Designing a minibinder against a Cro protein

The surface covered by this binder lies on the Cro protein from Timquatrovirus, and runs from a loop near the start of the chain across a helical patch to the loop beyond it. The binder, 65 residues long, began with its first and third helices against that surface.

Target sequence: MAAMTAPRHELRWNPGKVSKTLARLGIRDRTALAKRVGMPKSTIYAAFDADWSGVATTNVLAQVAGTLGVSLLDLVTEPAPRQNRKVQKTAPRPSVQKTGMTVVV

Starting binder: PFSERKREALRRMIRNTARQSGMSEETVRSLLRELDEYFERDDEEALNELLVEIVREADAAASAQ

The two are predicted to dock like this:
């Protein structure tokens, strides 16, 4: 396999979507969210900043979205490449291609 | 590693996302099959990539409406 360091994407919380979705469900802050989904407050505080931003790990995503009955689109933004600000495909470096990732959209 | 409870939560999340995005039953079934493969491998990075793909696909479907 030639792709030994496949580029990684990460999901991030979309603060506007998160706050809107949680408000619809009567959830006002991170403490209320932790209680509603049955997670420790420390876990929720690590996952979300006070403005509802942060990296959406699969563990927290699963528990939050699955418990609340909401979709991924209600909580996260467009995926972004890790460590890169832009998705680029101009690098003609085949064997070390870490930024040659193609956005599926 | 994911407990059975979290695996069920992930299945629910994917179904909810696919339903709300108007994806076909065939697509839902395919996504859940891929999810089960990732559970067998316990590969968190591969799971993250699956979720990324689902978000992109759902966004495309929503934009088409």
């Amino acid at each position: 396999m030639a792709a030994m360091t496949a580029p990684r994407h990460e999901l991030r919380w979309n603060p506007g979507k998160v706050s809107k979705t949680l408000a619809r469900l009567g959830i006002r802050d991170r403490t209320a969210l932790a209680k509603r989904v049955g997670m420790p407050k420390s876990t929720i505080y690590a996952a979300f900043d006070a403005d509802w931003s942060g990296v959406a790990t699969t563990n927290v995503l699963a528990q939050v979205a699955g418990t609340l009955g909401v979709s991924l689109l209600d909580l996260v933004t467009e995926p972004a490449p890790r460590q890169n600000r832009k998705v680029q495909k101009t690098a003609p470096r085949p064997s070390v291609q870490k930024t040659g990732m193609t956005v599926v959209v | 590693p994911f407990s059975e409870r979290k695996r069920e939560a992930l299945r629910r999340m994917i179904r909810n996302t696919a339903r709300q995005s108007g994806m076909s039953e065939e697509t839902v079934r395919s996504l859940l099959r891929e999810l089960d493969e990732y559970f067998e491998r316990d590969d968190e990075e591969a799971l993250n990539e699956l979720l990324v793909e689902i978000v992109r696909e759902a966004d495309a479907a929503a934009s088409a409406q």

The structures here were computed, and every effect on binding reflects how a prediction model judged the interface, with nothing measured. Each trial edited the best binder so far, called the working design, and was compared with it.

The first trial was R12Y, in the binder's first helix, where arginine hydrogen-bonded to the backbone of target G66. Predicted affinity was lower. The binder adopted a different pose, with the tyrosine against target H9, so the lost backbone bond may have helped hold the original placement.

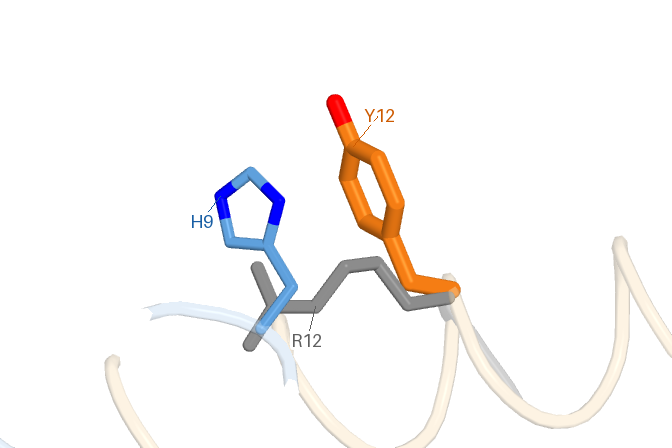
R12Y near target H9, with the old binder laid onto the new pose; in the close-ups the old side chain is gray, the new one orange and target residues blue. Here and below, any dashes link polar atoms that lie close in one sampled model; the text goes by what most predictions agree on, which may be fewer bonds.

N48H, in the third helix, replaced an asparagine that hydrogen-bonded to the backbone of target H9. Predicted affinity was essentially unchanged, and the edit was not kept. Histidine preserved that bond and also lay against target P7 and L11, with no evident gain.

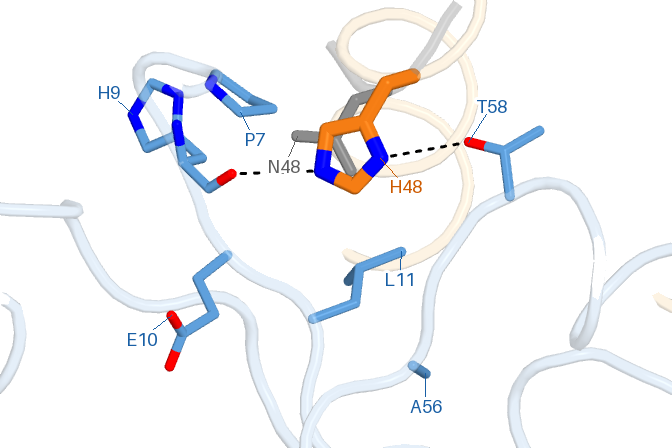
N48H with target P7, H9, L11 and T58.

The next trial combined A9N, N48H and D59R. Binder A9 grazed target A62 and G66, N48 bonded to the target's H9 backbone, and D59 grazed target L73 and E78. The modelled interface improved greatly, and this became the working design. N9 rested on target A62 and G66 and hydrogen-bonded to Q63, while H48 kept the backbone bond. R59 packed on target L73 and formed a salt bridge with E78, despite the like charge of target K17 nearby. Replacing an acid with a base beside a glutamate plausibly helped, though the gain belongs to the three edits together.

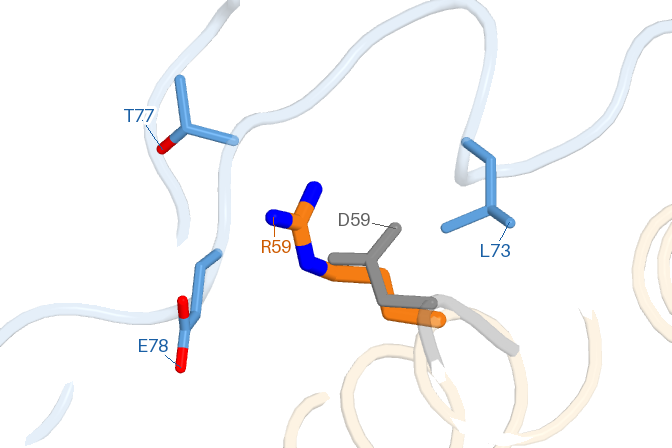
D59R with target L73, T77 and E78.

N16Y enlarged a first-helix residue that only brushed target G69, V70 and S71. It came out behind in the prediction. Tyrosine packed on target G69 and V70, but binder Q20 lost its hydrogen bond to target D74, perhaps a poor trade.

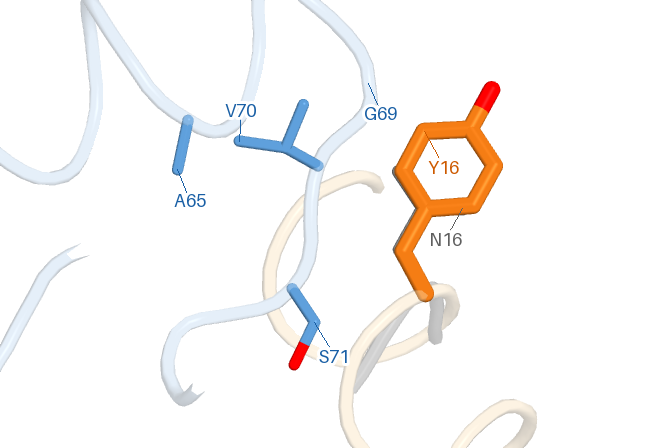
N16Y with target G69, V70 and S71.

K6E reversed the charge of a first-helix lysine that lay against target N59. The modelled interface deteriorated. Glutamate made only glancing contact with target N59 and Q63, and the bond from binder Q20 to target D74 disappeared. In this setting, the shorter side chain apparently did not replace the lysine's packing.

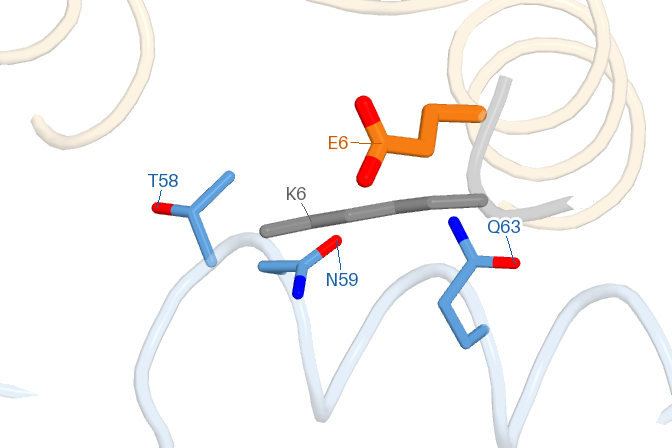
K6E with target T58, N59 and Q63.

L47M changed a third-helix leucine that packed on target T58. Predicted affinity was lower. Methionine found no lasting contact with the target, possibly because its flexible chain settled less readily than branched leucine.

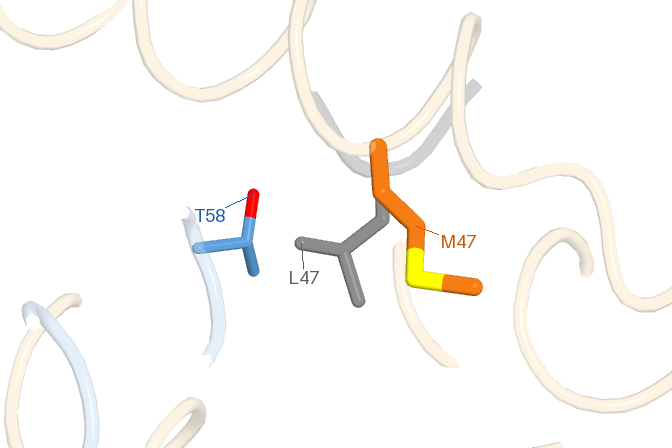
L47M with target T58.

L47N put a small polar side chain in place of the same leucine beside target T58. The variant came out behind in the prediction. Asparagine also failed to hold a contact, and packing on target L72 and L73 thinned elsewhere. Both replacements suggest that leucine's reach to target T58 was useful in this design.

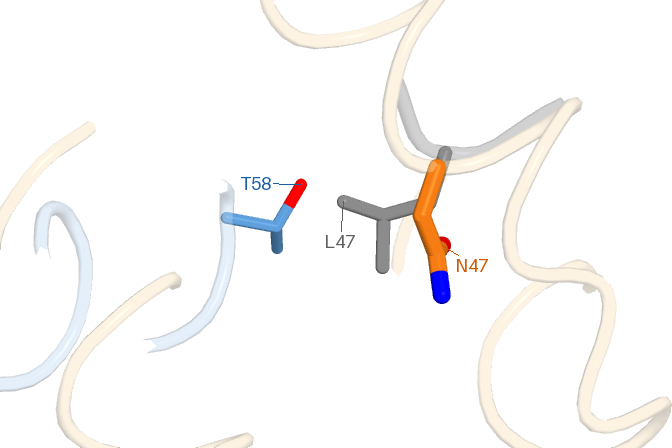
L47N with target T58.

K6S, N9L and Q20E came together along the first helix. Binder K6 packed on target N59, N9 touched target A62 and G66 and bonded to Q63, and Q20 bonded to target S71 and D74. Predicted affinity was much lower. S6 took up a hydrogen bond to target Q63, while L9 could only pack on Q63 and G66. E20 lost the glutamine's bonds and placed a negative charge near target D74. That repulsion is a likely contributor, but it was not tested alone.

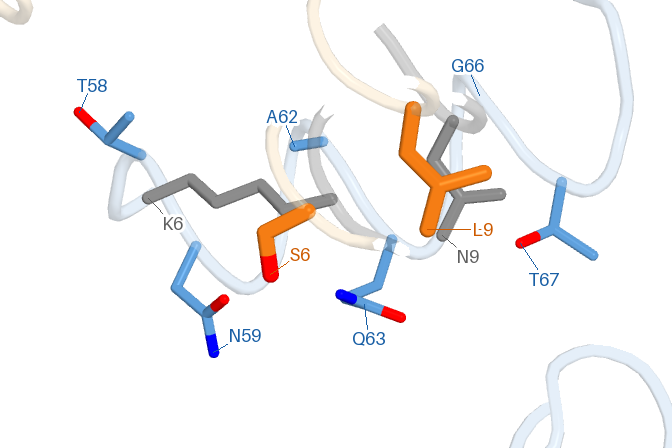
N9L and K6S with target N59, A62, Q63 and G66.

L10Y replaced a first-helix leucine resting on target A62. The modelled interface improved, and the edit joined the working design. Tyrosine spanned target T58 and A62, while binder K6 and N9 gained packing on target Q63, and binder M13 on target A62. The broad ring probably covered more of the target helix and helped seat its neighbours.

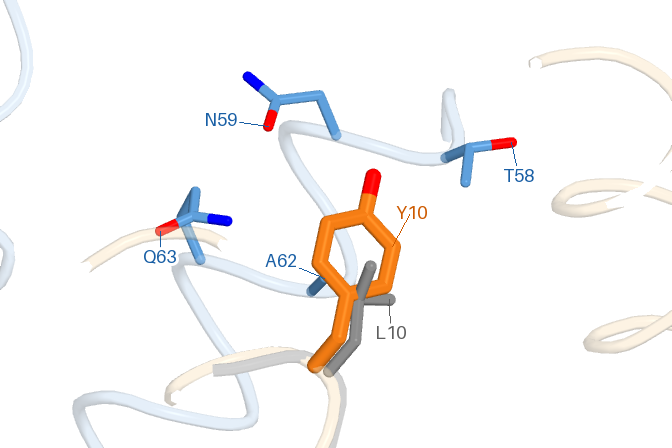
L10Y with target T58, N59, A62 and Q63.

Then came R5S, R56L and A58L. Binder R5 skimmed target V37 and Q63, R56 bonded to target H9 and packed on H9 and P79, and A58 sat against target L73. The combination came out behind in the prediction. S5 had no stable contact, L56 left target H9 to lie on E78 and P79, and L58 stayed on target L73. Losing the arginine's hold on H9 may have mattered, though the trial could not separate the edits.

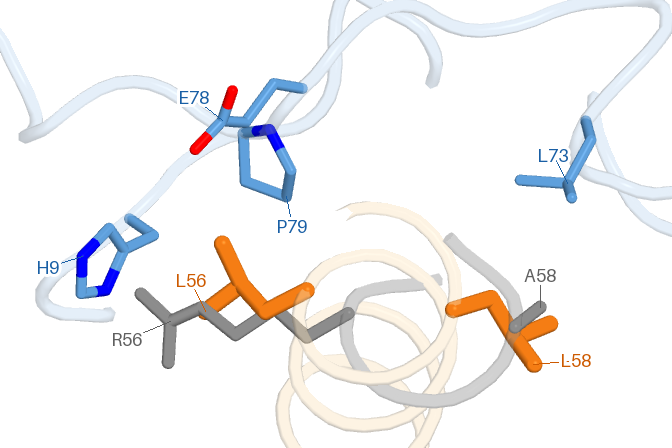
R56L and A58L with target H9, L73, E78 and P79.

A58I added bulk to the third-helix alanine facing target L73. Predicted affinity was lower. Isoleucine reached no new partner, while binder I54 lost its packing on target L72 and binder H48 its hydrogen bond to target T58. The larger side chain may have nudged the helix out of place.

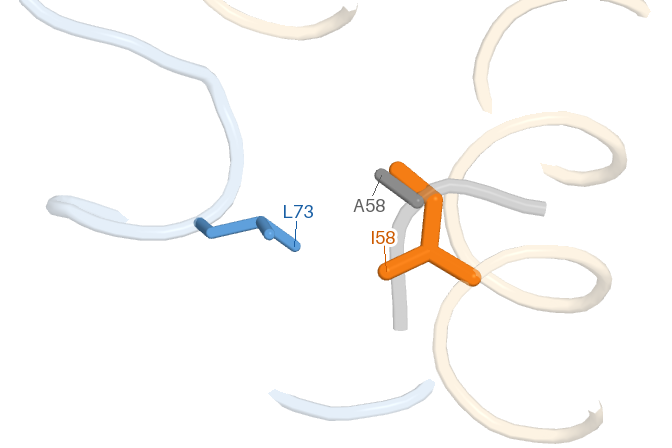
A58I with target L73.

M13I changed a first-helix methionine that lay across target L61, A62, A65 and L72. The modelled interface deteriorated. Isoleucine kept the other partners but no longer reached target L61. This nonpolar patch seems to suit a long, unbranched side chain.

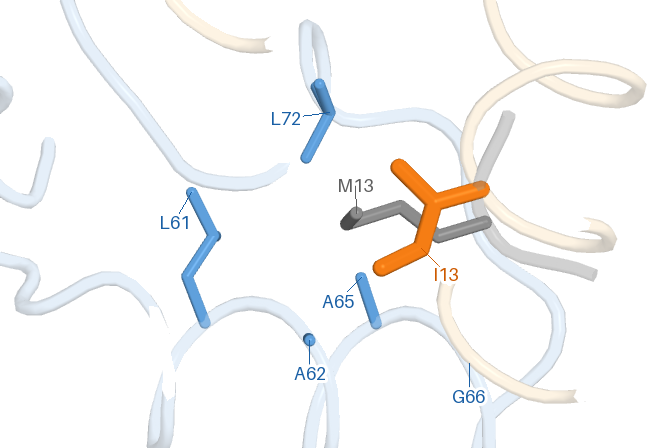
M13I with target L61, A62, A65 and L72.

T17I replaced a first-helix threonine that packed on target S71 and L72 and hydrogen-bonded to the L72 backbone. It came out far behind in the prediction. Isoleucine touched target L72 and L73 but had no hydroxyl to offer. Covering a backbone polar group while removing its partner is usually costly, which could explain the size of the drop.

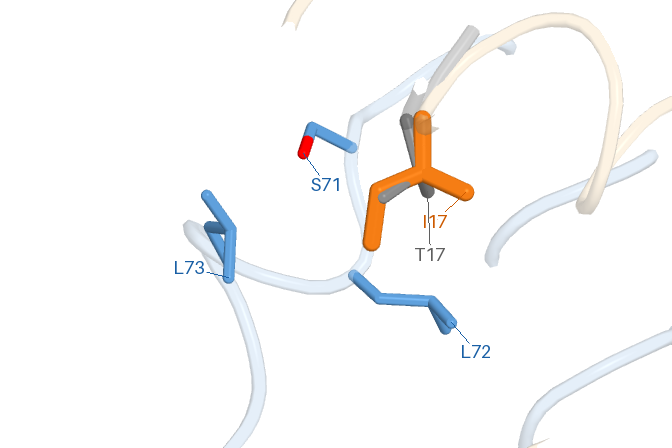
T17I with target S71, L72 and L73.

V55I added one carbon to a third-helix valine nestled among target L11, L72, V76 and P79. Predicted affinity was lower. Isoleucine touched the same residues, so the contacts do not explain the result; valine may already have filled the space.

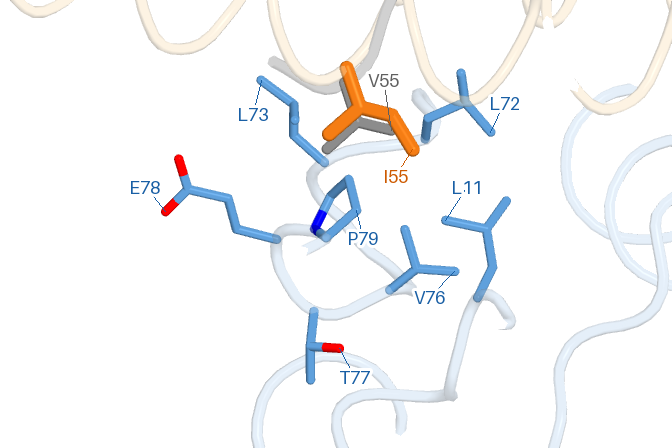
V55I with target L11, L72, V76 and P79.

A58L was next tried alone, on the alanine beside target L73. The modelled interface deteriorated. Leucine still touched only that residue, and binder H48 lost its bond to target T58, as it had with A58I. Both results point to little room for extra bulk here.

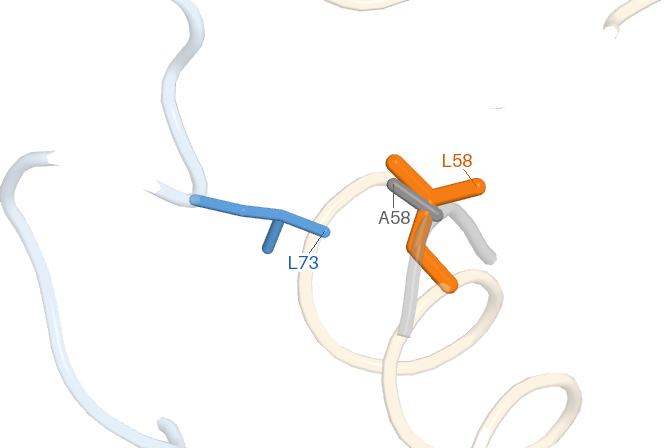
A58L with target L73.

N16Y, E45R and R56P were made together. Binder N16 brushed target G69, V70 and S71, E45 brushed target T5, and R56 held target H9 and P79. Predicted affinity was much lower. No reliable pose emerged, so new contacts could not be read. Proline tends to break a helix and is a reasonable suspect, although N16Y had also been unfavourable alone.

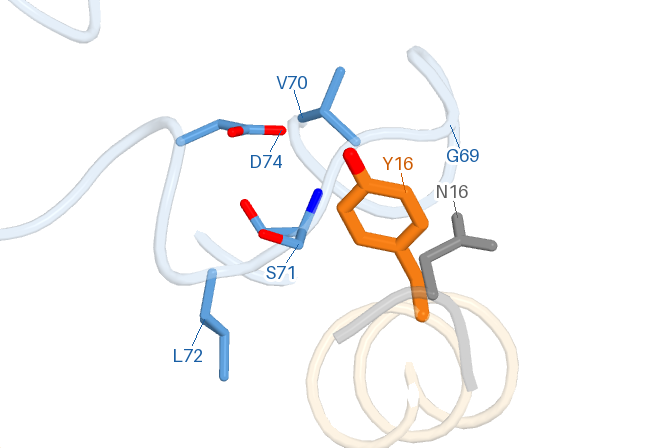
N16Y near target G69, V70 and S71, with the variant laid onto the earlier design's pose.

Another trial joined E45S, A58D and R59G. Binder E45 grazed target T5, A58 packed on target L73, and R59 lay on L73 and formed the salt bridge to target E78. The variant came out far behind in the prediction. S45 made no steady contact, D58 pressed a charge against nonpolar target L73, and G59 gave up the salt bridge. Either of the latter changes could be costly, as could glycine's tendency to loosen a helix.

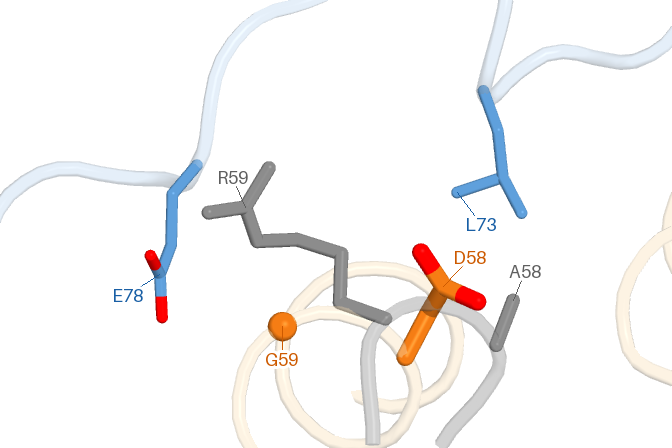
R59G and A58D with target L73 and E78, with the old binder laid onto the new pose.

K6E was tried again, now with binder Y10 present and the lysine resting on target Q63. Predicted affinity was higher, and the edit was carried forward. E6 packed on target Q63 and hydrogen-bonded to it through its own backbone. Binder Y10 gained a bond to target N59, although some packing elsewhere was lost. Only L10Y distinguished this background from that of the earlier K6E trial, so the tyrosine probably made the difference, perhaps by taking over the lysine's former contact with target N59.

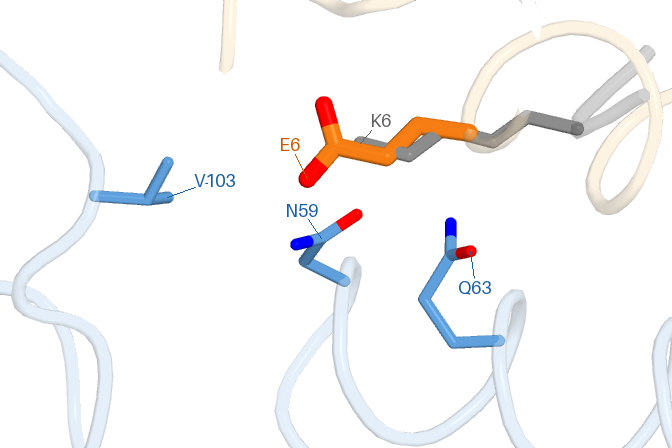
K6E with target N59 and Q63.

That design was the best overall. It carried K6E, A9N, L10Y, N48H and D59R, had a confidently modelled interface, and came out far ahead of the start in the prediction.

Final binder: PFSERERENYRRMIRNTARQSGMSEETVRSLLRELDEYFERDDEEALHELLVEIVREARAAASAQ

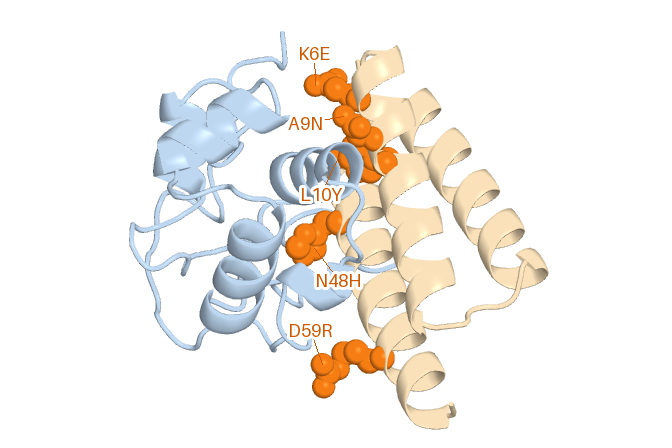
The final complex, with the target pale blue, the binder pale orange and side chains that differ from the start as orange spheres.

For this target, the predictions favor a closely fitted nonpolar centre. On the binder, that means tyrosine at 10 across target T58 and A62, methionine at 13 on target A62, A65 and L72, valine at 55 against target L72, V76 and P79, and a small alanine at 58 beside target L73. Leucine was preferred at binder position 47, although it was not among the final contacts.

Around that centre, they favor polar side chains with specific partners, above all binder T17 on the target's L72 backbone and binder R12 on its G66 backbone. Binder N9 with target Q63, Q20 with target S71, H48 and R56 with target H9, and R59 with target E78 also belong to the favored design, though their support came from combined edits. Glutamate at binder position 6 was favored only alongside Y10.

The predictions argue against extra bulk at binder positions 16, 55 and 58, and against trading a bond to the target's backbone for nonpolar contact. More tentatively, they discourage acids beside target L73 or D74, and proline or glycine in the binder's third helix.